Side-chain replacements in a minibinder against the CFA/I fimbrial subunit C usher protein

The binder covers a surface of strands and adjoining loops on the CFA/I fimbrial subunit C usher protein of the Klebsiella/Raoultella group, where exposed aromatic side chains lie among polar and charged ones. It has 66 residues and meets this surface with two helices and the loop between them. All structures here are computed, and every effect on binding is a judgment from modelling rather than a measurement.

Target sequence: MVNTNFSGKGRMMAQINGQNYPLTGKSNFISLPPYAEYKVELMNDKNSEDSVDIVNGRRNKVVLYPGNVSVINPEIKQLVTVFGRVKDRRGGYYANADIHNHIGKTRTDELGEFAMDVDKRYPVITLVDKFGGICEVDLDLREAKGAVWVGEIPCEIQQQTASVTGDIKNVY

Starting binder: MSESEAEAMLERFLRRLEQAVDRGEKSSEELLRMLRFLMNKAERYGHSHKFRSRFRRLLRRIRRRQ

Predicted starting complex, target first:
């Protein structure tokens, strides 16, 4: 008997020696013949609406004997990998800018593109440009799962505005 | 970000793209944009050799959907 215990949302599956078993609750009891070794791989059910990431305990080996119960306790988080491009107010992009959230940080590339994990429970990212300007963006990830391209994200921070050089040139 | 953190990130993000392709999710345009970002990231941090075959296979699979 294999006893698996999950802490997370959505439907998951255990693949055990090539067969799939649905995991619909926190505790899932799977009865298997004794005197055998089982390779257990945990995965998302492809029909699941929720995105879960199996951080630890995805693959397990279990040997069963009569009367024992093997317990599998994976670590699961609900993260979405967000890919996007951060746009300034002039139609350009913030290249090589820092982006952070409460989980971690990254930088945009030369095209203003980034990728980072975002917790669906706190879907906020903060951009800091090279001049220390800040913008904070709330992402709508309510229906997102796995990886998502959120497109071009407008980020309106004050840019250092060039002076009107015409007025300066006309110093009398 | 350290090199080891970048490698772990690349593995996690690439796995999510592979899952999306396996499930027939996302448009080919979205997948190609995300994959290109990961390929460029891997090159920047010197991890391209570790992911090259998976990048090539995934790219081929995405292009077949076009």
């Amino acid at each position: 008997m294999v006893n698996t215990n999950f802490s997370g949302k959505g439907r998951m599956m255990a693949q055990i020696n090539g067969q799939n078993y649905p995991l619909t609750g926190k505790s899932n009891f799977i009865s298997l013949p004794p005197y055998a070794e089982y390779k257990v791989e945990l995965m998302n059910d492809k029909n699941s609406e929720d995105s879960v990431d199996i951080v630890n305990g995805r693959r397990n080996k279990v040997v069963l004997y009569p009367g024992n119960v093997s317990v599998i306790n994976p670590e699961i988080k609900q993260l979405v990998t967000v890919f996007g491009r951060v746009k300034d107010r002039r139609g350009g992009y913030y290249a090589n800018a820092d982006i952070h959230n409460h989980i971690g940080k990254t930088r945009t590339d030369e095209l203003g593109e980034f990728a980072m994990d975002v917790d669906k429970r706190y879907p906020v990212i903060t951009l800091v440009d090279k001049f220390g300007g800040i913008c904070e963006v709330d992402l709508d990830l309510r229906e997102a799962k796995g990886a998502v391209w959120v497109g071009e994200i407008p980020c309106e921070i004050q840019q250092q505005t060039a002076s009107v050089t015409g007025d300066i040139k006309n110093v009398y | 970000m350290s090199e080891s953190e970048a490698e772990a990130m690349l593995e996690r993000f690439l796995r999510r793209l592979e899952q999306a392709v396996d499930r027939g999710e996302k448009s080919s345009e979205e997948l190609l944009r995300m994959l290109r970002f990961l390929m460029n990231k891997a090159e920047r941090y010197g991890h391209s050799h570790k992911f090259r075959s998976r990048f090539r296979r995934l790219l081929r699979r995405i292009r077949r959907r076009q």

Replacements always refer to the binder, and each round is made on, and compared with, the best design so far.

Round 1 makes Arg12Pro/Arg33Tyr, which can be thought of as a large downgrade to predicted binding. Arg12, in helix 1, forms a salt bridge with target Asp117, and Arg33, in helix 2, rests against target Trp149. The variant cannot be placed reliably on the target. Proline removes the charge and may disrupt the helix, but the tyrosine could also contribute.

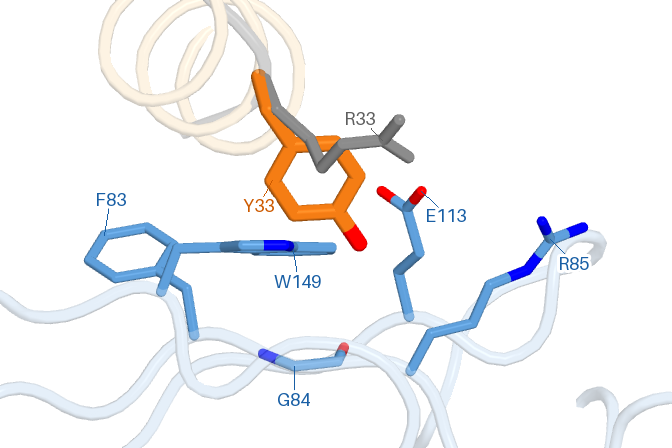
Arg33Tyr, overlaid on the earlier pose near target Arg85, Glu113 and Trp149, with the old side chain gray, the new one orange and target residues blue. Throughout, dashed lines are the polar contacts of just the one model drawn; a bond that most other predictions lack is treated as absent in the text.

With Phe13Tyr in round 2, affinity is expected to increase. In helix 1, the ring lies against target Thr81, Phe83, Ala115, Met116 and Asp117 both before and after. The added hydroxyl forms a hydrogen bond to the backbone of Asp117, probably the source of the gain, since it anchors the ring without sacrificing packing. Tyr13 is carried forward.

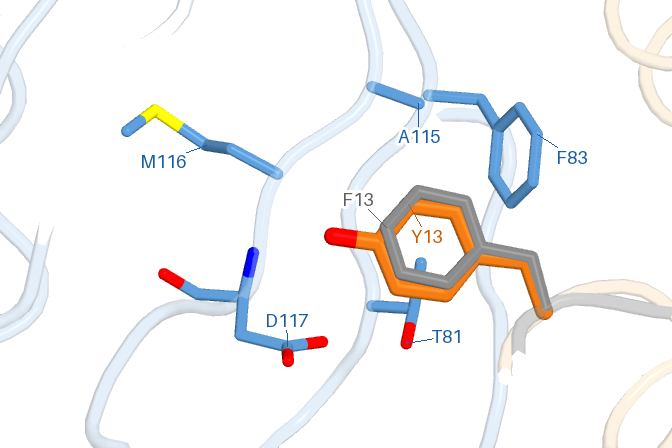
Phe13Tyr, with the old binder overlaid on the new pose, beside target Thr81, Phe83, Ala115, Met116 and Asp117.

Round 3 introduces Phe37Val, and predicted binding improves over the best design so far. The smaller side chain in helix 2 still touches target Phe83, Glu113 and Phe114 but leaves Ala115. Further along, binder Lys41 gains a hydrogen bond to target Thr106, and binder Arg44 one to target Asn96. Less bulk may let the helix settle where these polar groups can reach their partners. Val37 is kept.

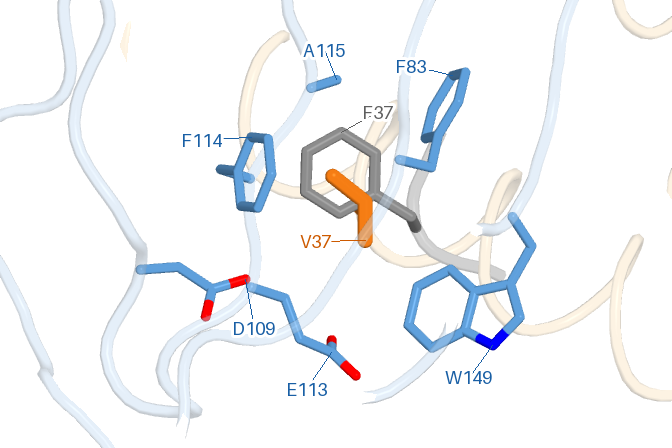
Phe37Val beside target Phe83, Glu113, Phe114 and Ala115.

The Arg16Trp/Glu30Pro variant of round 4 loses much of its predicted affinity. Arg16, in helix 1, pairs with target Asp53 and Asp117, hydrogen-bonds to Thr81 and touches Gly146, while Glu30, in helix 2, lies against target Trp149. No dependable complex emerges. A bulky ring at a polar site and a proline in a helix are both plausible causes.

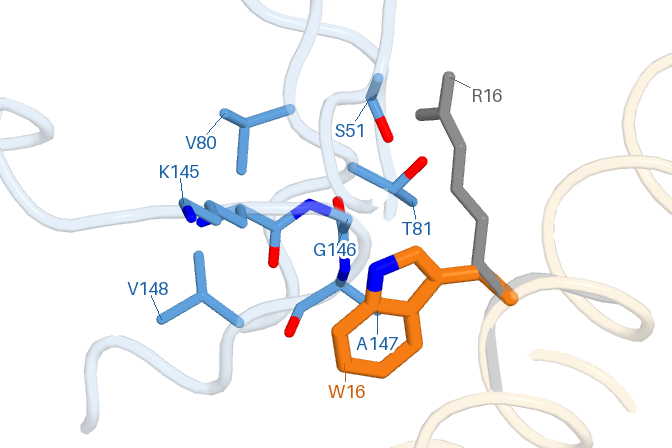
Arg16Trp, overlaid on the earlier pose, near target Ser51, Thr81 and Gly146.

In round 5, Met34Lys is predicted to weaken binding greatly. Met34 reaches from helix 2 into a hydrophobic patch formed by target Phe83, Ala147, Val148 and Trp149. With lysine, the binder's position becomes uncertain, probably because a charged amine is costly to bury there.

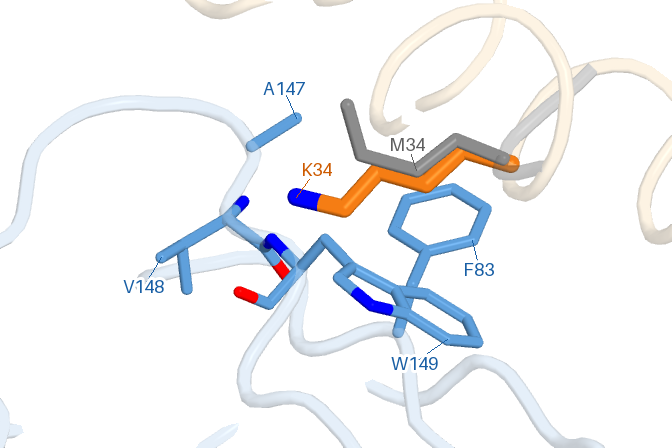
Met34Lys, overlaid on the earlier pose, among target Phe83, Ala147, Val148 and Trp149.

Lys41Ala, in round 6, is computed to be strongly unfavorable for binding. Alanine cannot supply the hydrogen bond that lysine makes from helix 2 to target Thr106, and the model finds no convincing placement for the binder. This suggests that the long, positively charged donor is an important anchor.

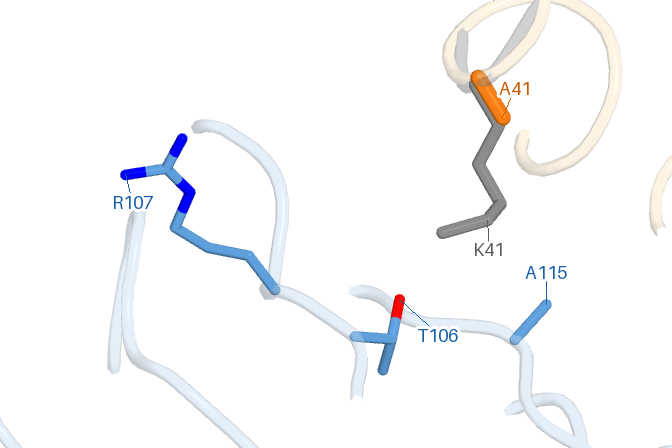
Lys41Ala, overlaid on the earlier pose, near target Thr106, Arg107 and Ala115.

Round 7 brings Arg16Val/Met34Asn, a steep downgrade in modelled binding. The bound arrangement is again unresolved. Valine cannot reproduce the polar bonds of Arg16, and asparagine puts a short amide into the hydrophobic patch that holds Met34. Either change could be responsible.

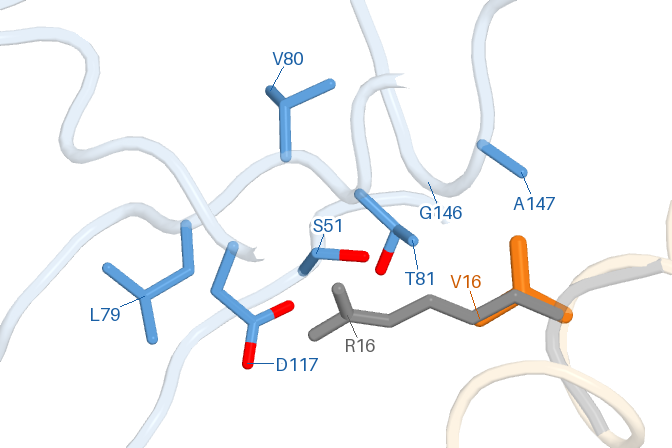
Arg16Val, overlaid on the earlier pose, near target Ser51, Thr81 and Asp117.

With Arg16Ser/Arg36Gln in round 8, affinity is expected to decrease. Ser16 keeps the hydrogen bond to target Thr81 but loses the salt bridges and the contact with Gly146. Arg36, in helix 2, only grazes target Leu111, and glutamine finds no lasting partner. Binder Leu17 also leaves target Phe83, and binder Arg33 approaches the similarly charged target Arg85. Serine may offer too little in exchange for arginine, though its effect is not isolated.

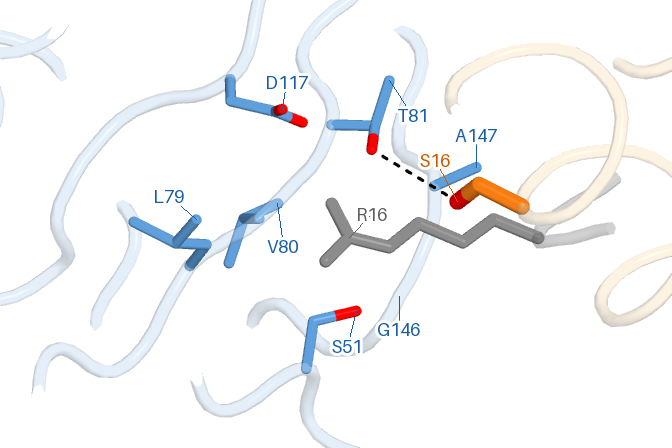
Arg16Ser near target Ser51, Thr81, Asp117 and Gly146.

Round 9 tests Lys41Glu, and predicted binding deteriorates sharply. The hydrogen bond to target Thr106 disappears, leaving glutamate in only faint contact with Thr106, Arg107 and Ala115. Binder Arg44 now lies against target Arg107 and bonds to its backbone, evidently without compensating. Like alanine, glutamate lacks a side-chain donor, which may explain both results.

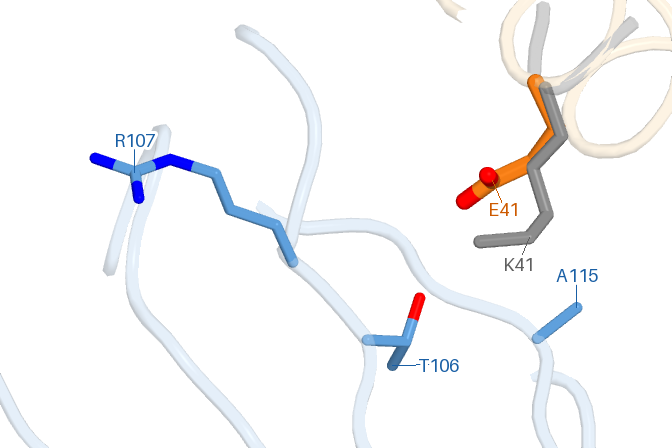
Lys41Glu beside target Thr106, Arg107 and Ala115.

In round 10, the Arg16Tyr/Val37Thr variant suffers a large loss of computed affinity. It has no well-defined position on the target. Tyrosine brings a large ring to the polar site near target Thr81, and threonine puts a hydroxyl where valine meets target Phe83 and Phe114. Their effects cannot be separated.

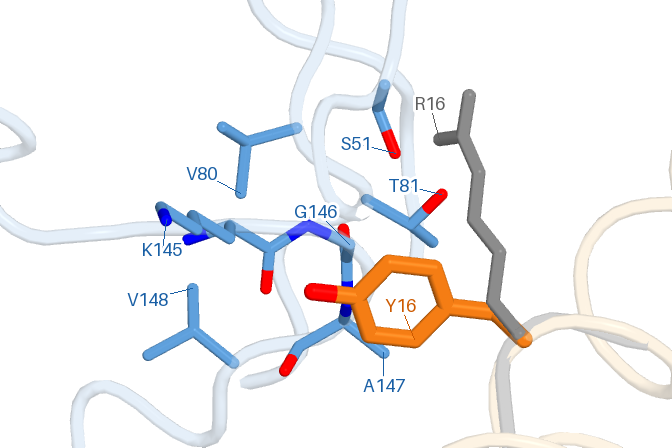
Arg16Tyr, overlaid on the earlier pose, near target Ser51, Thr81 and Gly146.

Glu30Met, in round 11, greatly weakens predicted binding. Both side chains lie against target Trp149, so the direct contact does not explain the loss. Binder Arg33 moves near target Arg85, and one possibility is that the negative charge of Glu30 helps to position or offset that arginine.

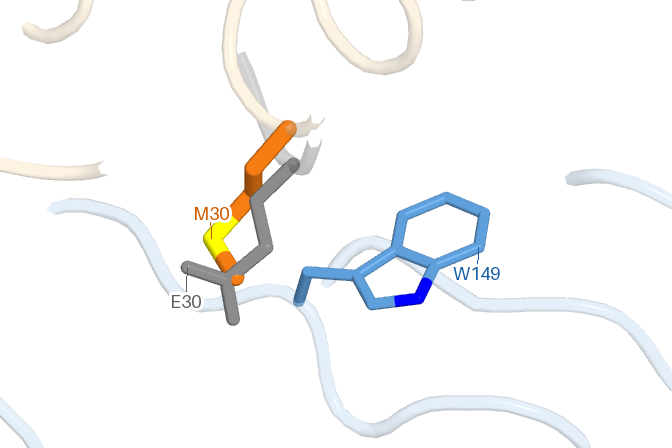
Glu30Met beside target Trp149.

Round 12 combines Arg23Asn/Val37Trp, which is modelled as highly unfavorable for binding. Arg23, in helix 1, brushes target Ser48 and Glu49, whereas asparagine makes no persistent contact. Trp37 touches target Phe83, Phe114 and Ala115, and binder Lys26 gains a bond to the backbone of target Lys145. However, the hydrogen bonds from Lys41 to target Thr106 and Arg44 to target Asn96 are lost. This reverses the gains of round 3 and suggests that a large ring displaces the helix, although Arg23Asn may contribute.

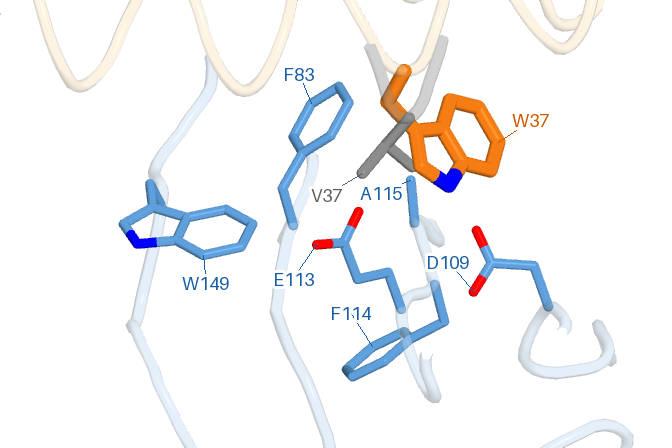
Val37Trp beside target Phe83, Glu113, Phe114 and Ala115.

Arg12Lys, in round 13, can be regarded as neutral for predicted binding. Lysine keeps the salt bridge to target Asp117 and adds one to Asp53. Either positive side chain appears to suit this acidic spot, and Arg12 stays.

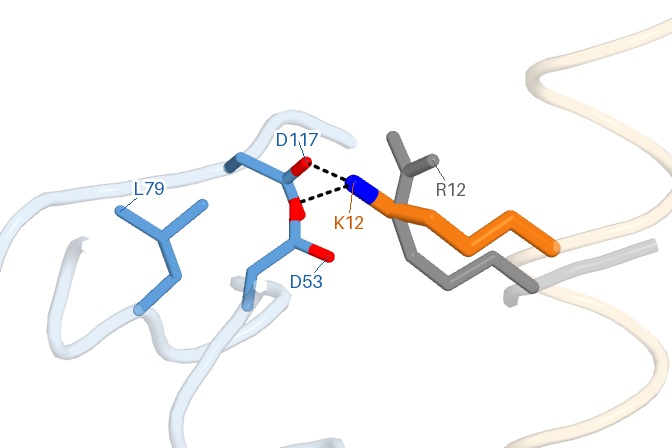
Arg12Lys near target Asp53, Leu79 and Asp117.

With Arg16Asn/Asn40Arg in round 14, affinity is predicted to increase. Asn16 gives up the salt bridges of arginine but hydrogen-bonds to target Ser51 as well as Thr81. In helix 2, Arg40 exchanges a hydrogen bond to target Asp109 for packing against Asp109 and Leu111, and Lys41 gains a bond to the backbone of target Ala115. Binder Met34 loses contact with target Ala147. As in round 8, Leu17 leaves target Phe83 and Arg33 nears target Arg85, so those shifts need not be harmful overall. The amide may fit the neighboring hydroxyls well, and arginine may suit the acidic surroundings, but neither can be credited alone. Both are carried forward.

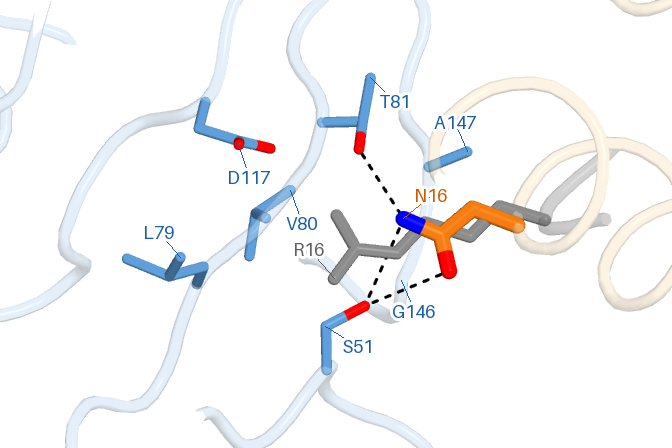
Arg16Asn near target Ser51, Thr81 and Asp117.

Round 15 makes Leu17Val/Arg23Gly, and computed binding holds about steady. In helix 1, Leu17 only skims target Ala147, whereas valine rests on Phe83. Glycine drops the light contacts of Arg23 with target Ser48, Glu49 and Lys145 to Ala147. Binder Met34 and Leu38 regain target Ala147 and Phe83, respectively, while Arg33 loses a salt bridge to target Glu113 and Lys41 its bond to Ala115. Gains and losses may cancel, and neither replacement is kept.

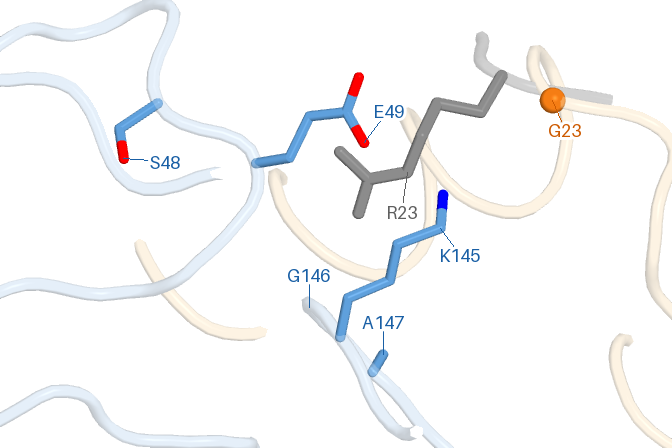
Arg23Gly near target Ser48, Glu49, Lys145, Gly146 and Ala147.

The Ala8Val/Leu17Val variant of round 16 roughly keeps its predicted affinity. Position 8, in helix 1, has no regular target contact with either residue. Val17 again meets target Phe83, with the same gains at Met34 and Leu38 and the same loss at Lys41, while binder Arg23 settles against target Glu49. The extra packing brings no evident benefit, and the best design so far stands.

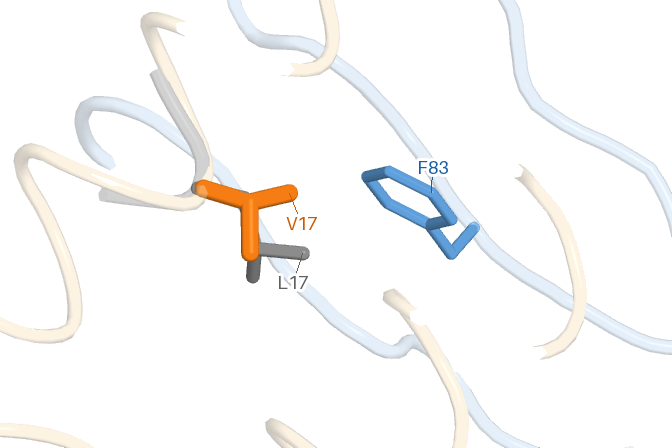
Leu17Val beside target Phe83.

In round 17, Met34Ile is predicted to weaken binding substantially. Isoleucine retains target Phe83 and Trp149 but misses Val148. Binder Tyr13 leaves target Met116, and Lys41 touches Ala115 without bonding to its backbone. New contacts from binder Glu30 to the backbone of target Trp149 and from Leu38 to target Phe83 do not make up for this. Hydrophobicity alone seems insufficient, and the patch probably needs the reach and flexibility of methionine.

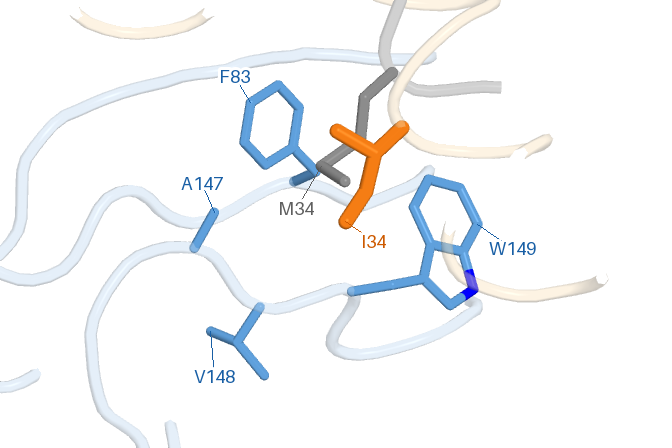
Met34Ile among target Phe83, Ala147, Val148 and Trp149.

The best design overall is that of round 14, carrying Phe13Tyr/Arg16Asn/Phe37Val/Asn40Arg. Its interface is modelled with confidence, and its predicted binding is far better than that of the starting binder.

Final binder: MSESEAEAMLERYLRNLEQAVDRGEKSSEELLRMLRVLMRKAERYGHSHKFRSRFRRLLRRIRRRQ

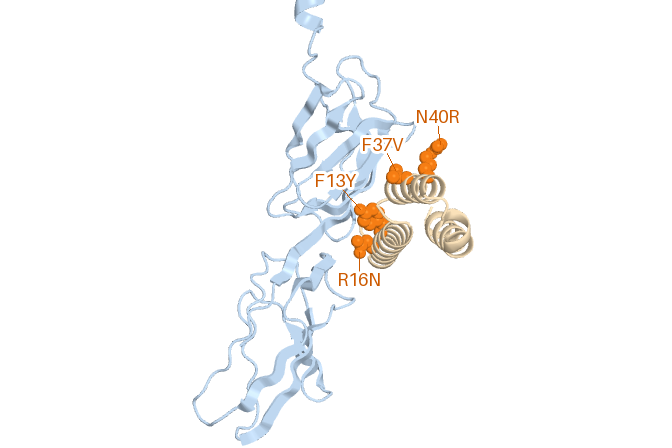
The final complex, with the target pale blue, the binder pale orange and side chains that differ from the start as orange spheres.

The predictions favor a closely fitted hydrophobic center bordered by hydrogen bonds. On helix 2, they favor methionine at 34 against target Phe83, Val148 and Trp149, a small nonpolar residue at 37, lysine at 41 for target Thr106, and glutamate at 30 beside target Trp149. On helix 1, they favor tyrosine at 13 for the backbone of target Asp117, and arginine or lysine at 12 for its carboxylate. Asparagine at 16, facing target Ser51 and Thr81, and arginine at 40, over target Asp109 and Leu111, are supported as a pair. Binder positions 8, 17 and 23 appear more tolerant.

The predictions argue against charge or branching at 34, a large ring at 37, loss of the donor at 41 and methionine at 30. Helical prolines and aromatic or nonpolar residues at 16 also look best avoided, although they appear only in combined replacements.